Client: The target is an archaeal Holliday junction resolvase: MVTNYERGRAFEYRVKQYLEKQGYFVVRSAGSHFPDLIAIKHGKVLAVEVKRYKPSQSVIQEVEEKAQELLRYGITPCLAYLDGDGKIRLVIL

The starting nanobody, numbered sequentially along its chain, is: QVQLQESGGGLVQAGGSLRLSCTYSGQLFGPYAMGWFRQAPGKERETVATILWLSGSTQYADAVKGRFTISRDNAKDTVYLEMNSLKPEDTAVYYCASLGFGPRVGQFDNWGQGTQVTVSS

Predicted structure:
């Protein structure tokens, strides 16, 4: 039986593969700390937090607060989630 | 590159309603925020309404609160401005704008060409 933790990790890897297909060089961070992924393309550095479902308002706010420090380094915070159609959605935070 | 296309402008009688639409395209990531701005002849461009793309959190200029509603459809990459109880002073060119990549310095960095809204007495 596949656990929710294992489904979350599988989705994170799926997002990594999707971004690689779009031409990004992608590194997964160790552990469960923000961000889940760092994605790099043409001088852009993206910090991507991955959520299995569209996050609630409070979760969005928490991710935005964590992401504030990254803006100093020229890193663009982003969110990836799976929508109701099963498609990966990507949004700049 | 980001492309913004407004539609829905036109001529309407005072007290009437219009719905503006703006489609965001040209990049993989949805924007951080979108907004509607307007500029009447001889006046500076002003903010009308803004919306955070993911959360849907909105802000409105005092002059339009209660009359205008900004909304978005993330699946269609579209932002709307529903304008009710229109007054002649709402006459302006309305611009759609987005805030996306790069430093978030508070200024919207991509702009549409604008759509004319004219409210007659």
């Amino acid at each position: 039986m596949v656990t929710n933790y294992e489904r979350g990790r599988a989705f994170e890897y799926r997002v990594k593969q999707y971004l690689e297909k779009q031409g990004y060089f992608v590194v997964r961070s160790a552990g469960s700390h923000f961000p889940d992924l760092i994605a790099i393309k043409h001088g852009k550095v993206l910090a991507v937090e991955v959520k299995r479902y569209k996050p609630s308002q409070s979760v969005i706010q928490e991710v935005e607060e964590k992401a504030q420090e990254l803006l100093r380094y020229g890193i663009t915070p982003c969110l990836a989630y799976l929508d109701g159609d099963g498609k990966i959605r990507l949004v700049i935070l | 590159q980001v492309q913004l296309q407004e539609s829905g402008g036109g001529l309407v009688q005072a007290g009437g309603s219009l719905r503006l639409s703006c489609t965001y395209s040209g990049q993989l990531f949805g924007p951080y925020a979108m907004g509607w701005f307007r500029q009447a002849p001889g006046k500076e461009r002003e903010t009308v309404a803004t919306i955070l793309w993911l959360s849907g959190s909105t802000q409105y200029a005092d002059a339009v609160k209660g009359r205008f509603t900004i909304s978005r459809d993330n699946a269609k990459d579209t932002v709307y401005l529903e304008m009710n109880s229109l007054k002649p002073e709402d006459t302006a060119v309305y611009y759609c704008a987005s805030l996306g990549f790069g430093p978030r310095v508070g200024q919207f960095d991509n702009w549409g060409q604008g759509t004319q809204v004219t409210v007659s007495s």

Consultant: All structures and outcomes here are computed predictions, not laboratory measurements.

Client: Is the binder predicted to bind better or worse after G30->K and L52->R?

Consultant: Better, so this becomes the parent. In CDR2, L52 has no stable contact, whereas R52 forms a salt bridge with target E64. In CDR1, K30 keeps glycine's backbone hydrogen bonds to target L90 and I92 and adds packing against R89 and V91, despite R89's like charge. Either substitution could be responsible.

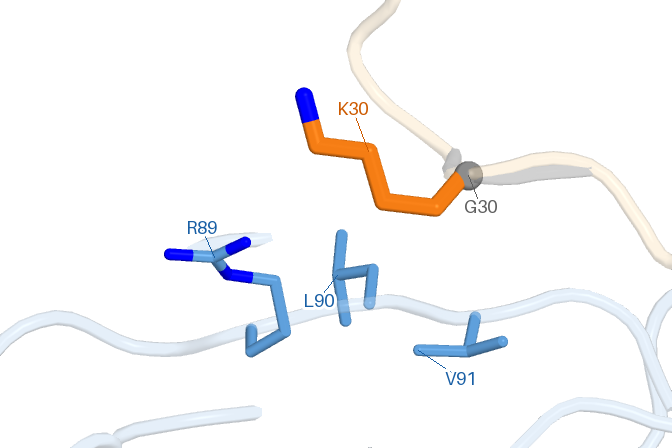
G30->K beside target R89, L90 and V91, with the old side chain gray, the new one orange and target residues blue. Dashes in these pictures mark polar contacts in a single prediction; the text follows the consensus of the predictions, so the two can differ.

Client: Are P31->I and F101->I together predicted to improve on the parent?

Consultant: No, they are a large step backward. In the parent, P31 of CDR1 grazes target V91 and I92, while F101 of CDR3 rests against K44, L46, T76 and I92. The variant cannot be placed reliably, and the two effects cannot be separated.

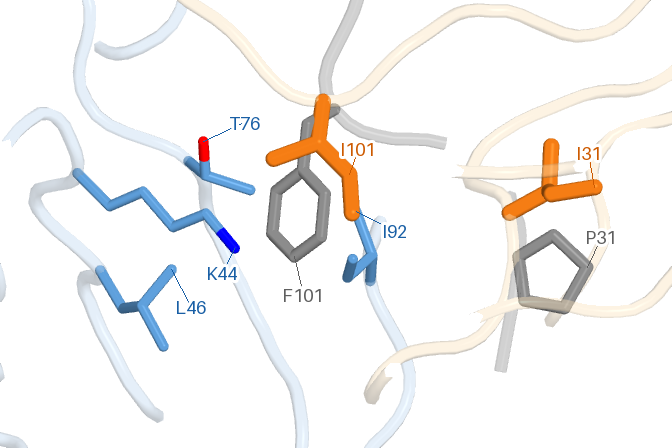
F101->I and P31->I, with target K44, L46, T76 and I92.

Client: Summarise the predicted consequence of F101->Y.

Consultant: Reduced binding. The ring keeps target K44 but loses L46, T76 and I92. The added hydroxyl probably fits poorly in this largely nonpolar patch, so F101 stays.

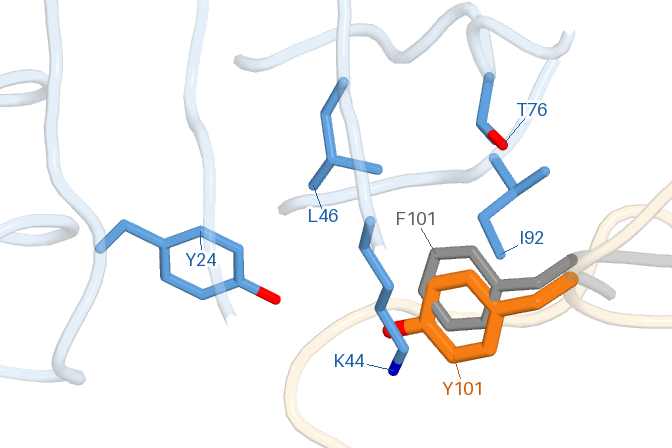
F101->Y with target K44, L46, T76 and I92.

Client: If P103->K were the only change, would predicted binding remain the same?

Consultant: No, it would increase, and the substitution is kept. P103 in CDR3 has no lasting contact, but K103 lies against target L93 and hydrogen-bonds to its backbone. That apparently outweighs binder R104 losing its own bond there. Binder K30 also loses contact with the like-charged target R89.

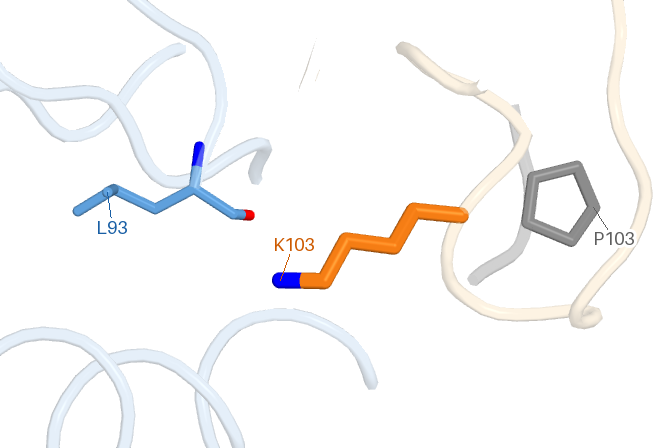
P103->K beside target L93.

Client: Would the binder be expected to do better or worse after L28->I?

Consultant: Better, making this the parent. This CDR1 side chain still meets target Q22 and L90 but gives up Y18. The contacts do not explain the gain.

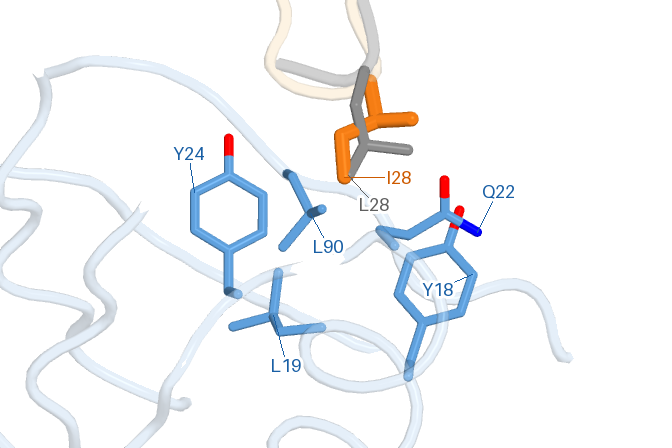
L28->I with target Y18, Q22 and L90.

Client: Is K30->N a predicted improvement?

Consultant: No, a step backward, so K30 stays. Asparagine keeps the backbone bonds to target L90 and I92 and the contact with V91. Elsewhere, binder framework residues N74 and D77 gain a hydrogen bond and a salt bridge to target R89, while binder F29 loses target L19 and binder L54 loses target Y81. Those hydrophobic losses may cost more than the polar gains return.

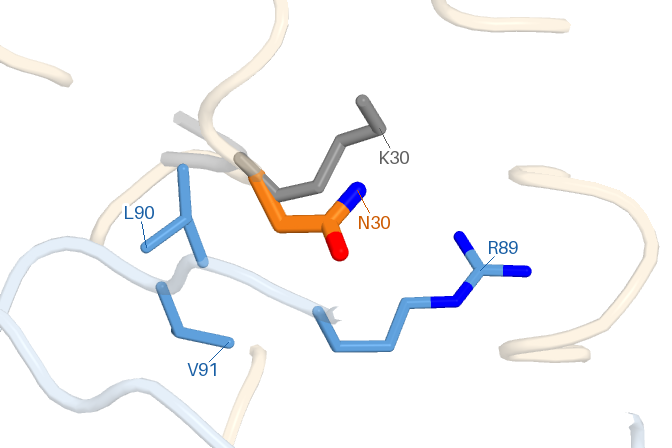
K30->N with target R89, L90 and V91.

Client: What is the modelled consequence of V105->L?

Consultant: Essentially unaltered binding, so the parent stands. Neither side chain at this CDR3 position makes steady contact with the target.

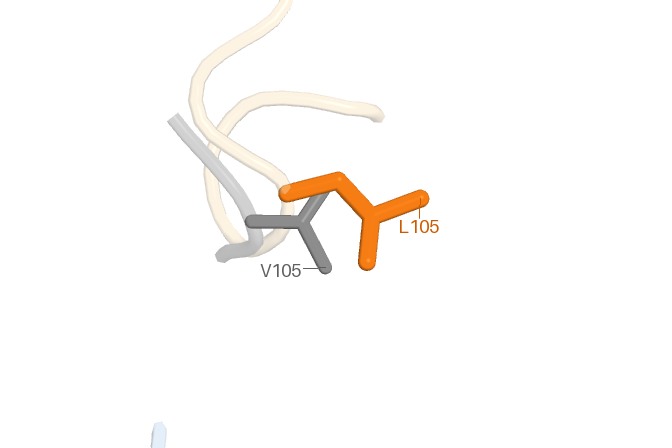
V105->L, with no target residue near enough to draw.

Client: With S55->T and V105->L together, would predicted binding stay the same?

Consultant: No, it would increase, and both are carried forward. S55 in CDR2 brushes target Q57, and threonine, with its extra methyl, also brushes I60. Binder F29 trades target I92 for V48. L105 still has no stable contact and was neutral alone, which points to T55, though its contacts are light.

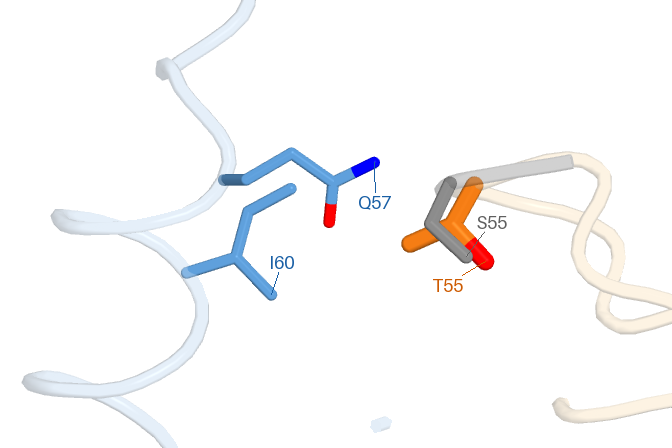
S55->T with target Q57 and I60.

Client: Is predicted binding better or worse after F29->Y and R52->Y?

Consultant: Far worse, with no dependable binding pose. The parent's F29, in CDR1, nestles among target L19, Y24, L46, V48, C78 and L90, where a hydroxyl could be hard to bury. Tyrosine at 52 cannot form the salt bridge to target E64. Either could account for the loss.

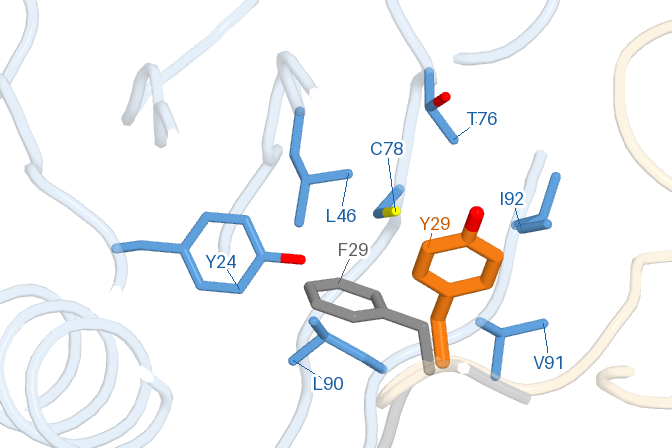
F29->Y with target Y24, L46, C78 and L90.

Client: Is L54->K expected to improve on the parent?

Consultant: No, it is a large setback, and the complex becomes uncertain. Binder L54 in CDR2 sits against target I60, L79, Y81 and V91, with a backbone hydrogen bond to target K54. A positive charge probably suits neither that hydrophobic surface nor the neighbouring lysine.

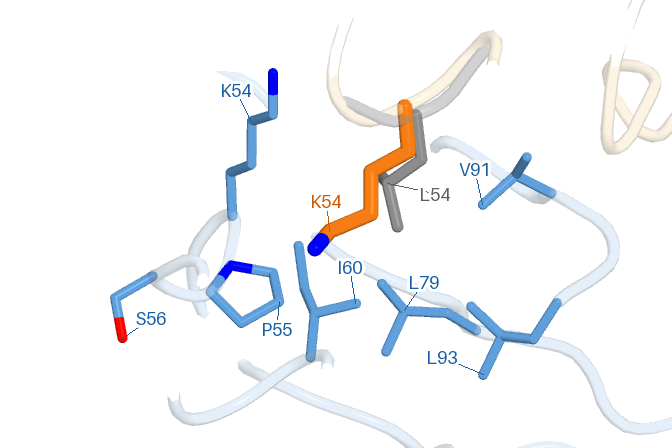
L54->K laid onto the parent's pose, with target K54, I60, L79 and V91.

Client: Summarise the predicted effect of L54->F.

Consultant: Reduced binding. The ring keeps leucine's hydrophobic partners and adds packing against target K54 and P55, but the backbone hydrogen bond disappears, and binder F29 exchanges target V48 for I92. The site seems to need leucine's size and shape as well as its hydrophobicity.

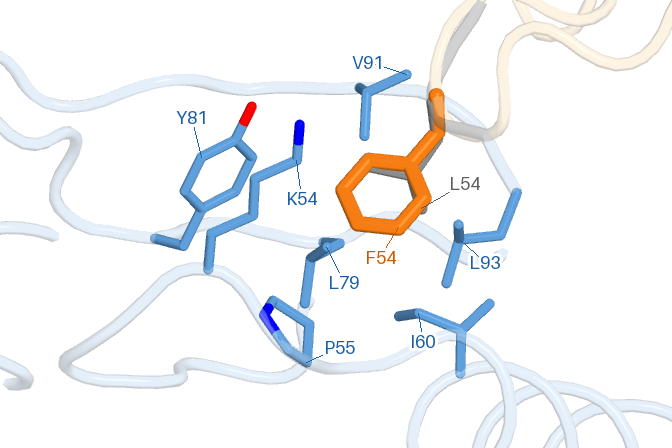
L54->F with target K54, P55, I60, L79, Y81 and V91.

Client: If I28->F and R52->Y were the only differences, would modelled binding remain the same?

Consultant: No, it would fall sharply. F28 keeps target L90 and swaps Q22 for Y18, while Y52 loses the salt bridge to target E64 and finds no replacement. Binder F29 also loses target V48, and binder F101 loses target L46. R52->Y recurs in two poor variants, but never alone.

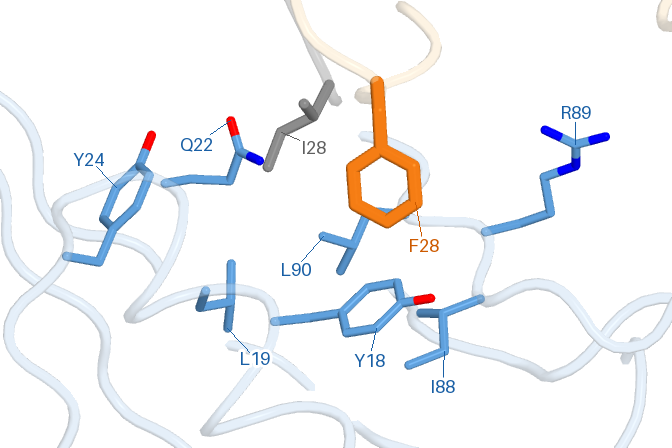
I28->F with target Y18, Q22 and L90.

Client: Would the binder fare better or worse in the predictions after Y32->G?

Consultant: Much worse. Y32 in CDR1 covers target I92 and L93, which glycine hardly reaches. Among other shifts, binder L54 loses target L79 and its bond to target K54. The ring may both bury surface and steady the neighbouring loops.

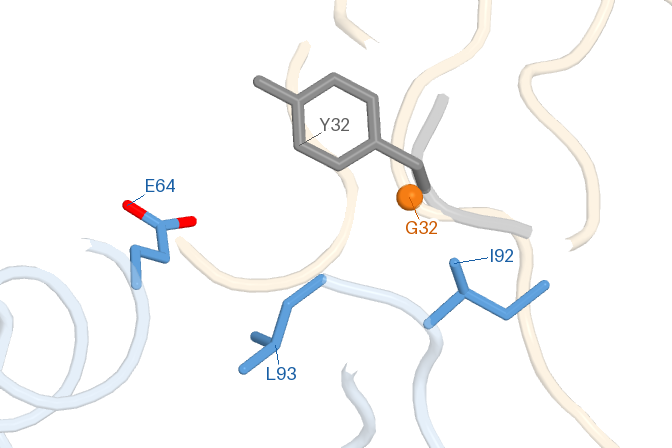
Y32->G with target E64, I92 and L93.

Client: Is L54->P predicted to be an improvement?

Consultant: No, a large step backward, with no reliable pose. Proline is nonpolar, but it is short and constrains the backbone, so it probably cannot reproduce leucine's fit against target I60, L79, Y81 and V91.

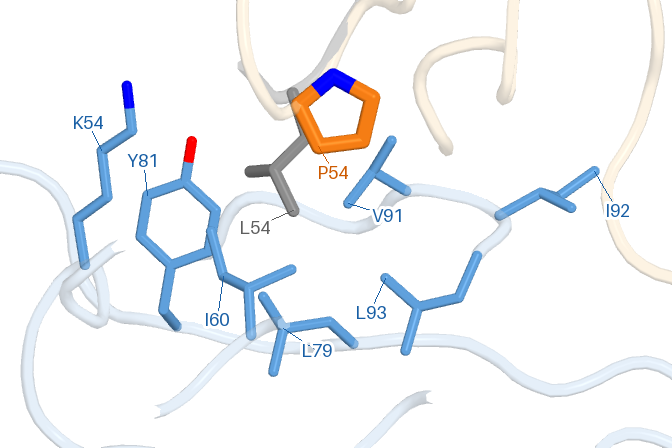
L54->P laid onto the parent's pose, with target I60, L79, Y81 and V91.

Client: What do I28->L and R104->G together do to predicted binding?

Consultant: They reduce it. L28 regains target Y18, while G104 in CDR3 loses the hydrogen bond that arginine now makes to the backbone of target L71. Binder K103 lets go of target L93, and binder F101 of target I92. CDR3 may loosen, but leucine at 28 was already the weaker option, so glycine cannot be singled out.

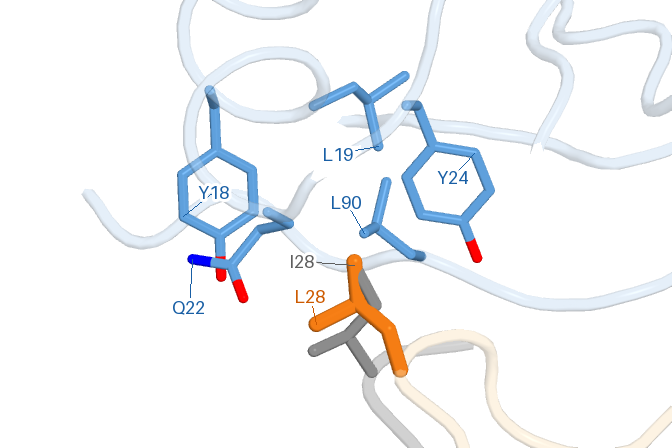
I28->L with target Y18, Q22 and L90.

Client: If R52->A were the only difference, would predicted binding hold steady?

Consultant: No, it would drop steeply. The salt bridge to target E64 goes, and binder L54 loses target L79 and its bond to target K54. This isolates the arginine's importance and suggests that it helps seat CDR2. Losing it may also explain both R52->Y variants.

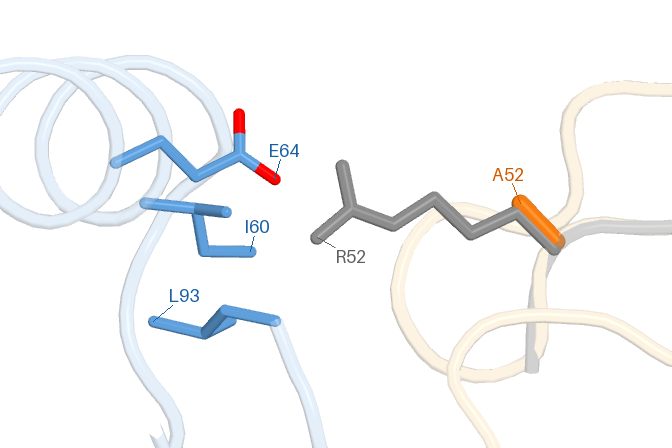
R52->A with target I60, E64 and L93.

Client: Is binding expected to be better or worse after Y32->V?

Consultant: Worse, though less so than with glycine, and Y32 stays. Valine still meets target I92 and L93, and binder F29 picks up I92. The smaller side chain presumably covers them less fully than tyrosine does.

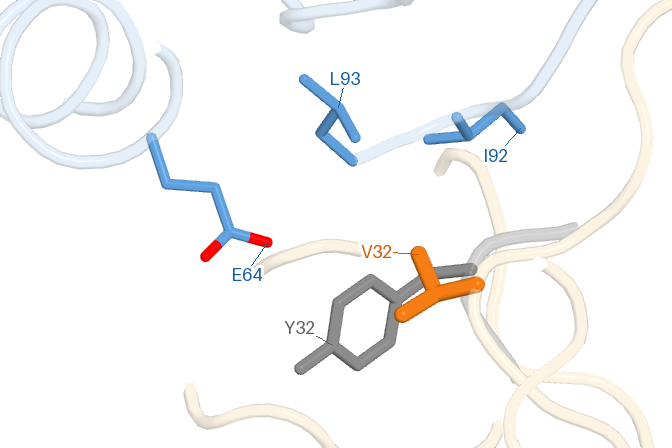
Y32->V with target E64, I92 and L93.

Client: Which design comes out best overall?

Consultant: The parent from round eight, carrying L28->I, G30->K, L52->R, S55->T, P103->K and V105->L. It has a confidently modelled interface and is predicted to bind far better than the start.

Its sequence is: QVQLQESGGGLVQAGGSLRLSCTYSGQIFKPYAMGWFRQAPGKERETVATIRWLTGSTQYADAVKGRFTISRDNAKDTVYLEMNSLKPEDTAVYYCASLGFGKRLGQFDNWGQGTQVTVSS

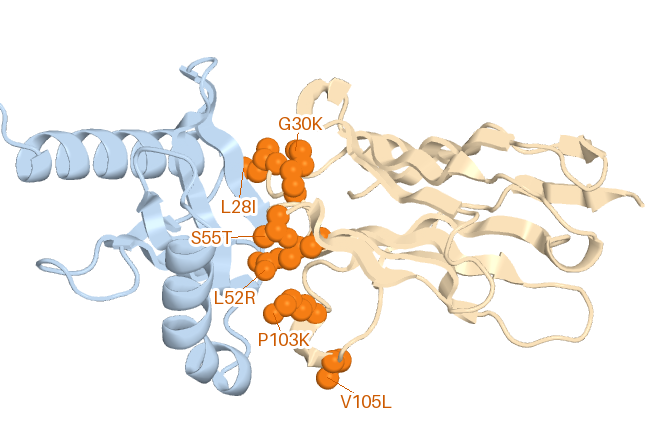
The final complex, with the target pale blue, the binder pale orange and side chains that differ from the start as orange spheres.

Client: What does this target want from a binder?

Consultant: The predictions favor close-fitting hydrophobic side chains around the target's L90 to L93 stretch, supported by backbone hydrogen bonds and a salt bridge. In CDR1, binder F29 fills a hydrophobic pocket, K30 pairs its backbone with target L90 and I92, and the large ring of Y32 covers target I92 and L93. Isoleucine is preferred to leucine at 28.

In CDR2, the predictions favor arginine at 52 opposite target E64, leucine at 54 and probably threonine at 55. In CDR3, they favor phenylalanine at 101 and lysine at 103, reaching the backbone of target L93. Binder R104 may help, while 105 accepts valine or leucine.

They argue against removing R52, shrinking Y32, adding a hydroxyl to F101, using asparagine at 30, or putting charge, an aromatic ring or proline at binder position 54. Touching more target residues is not enough, as L54->F shows.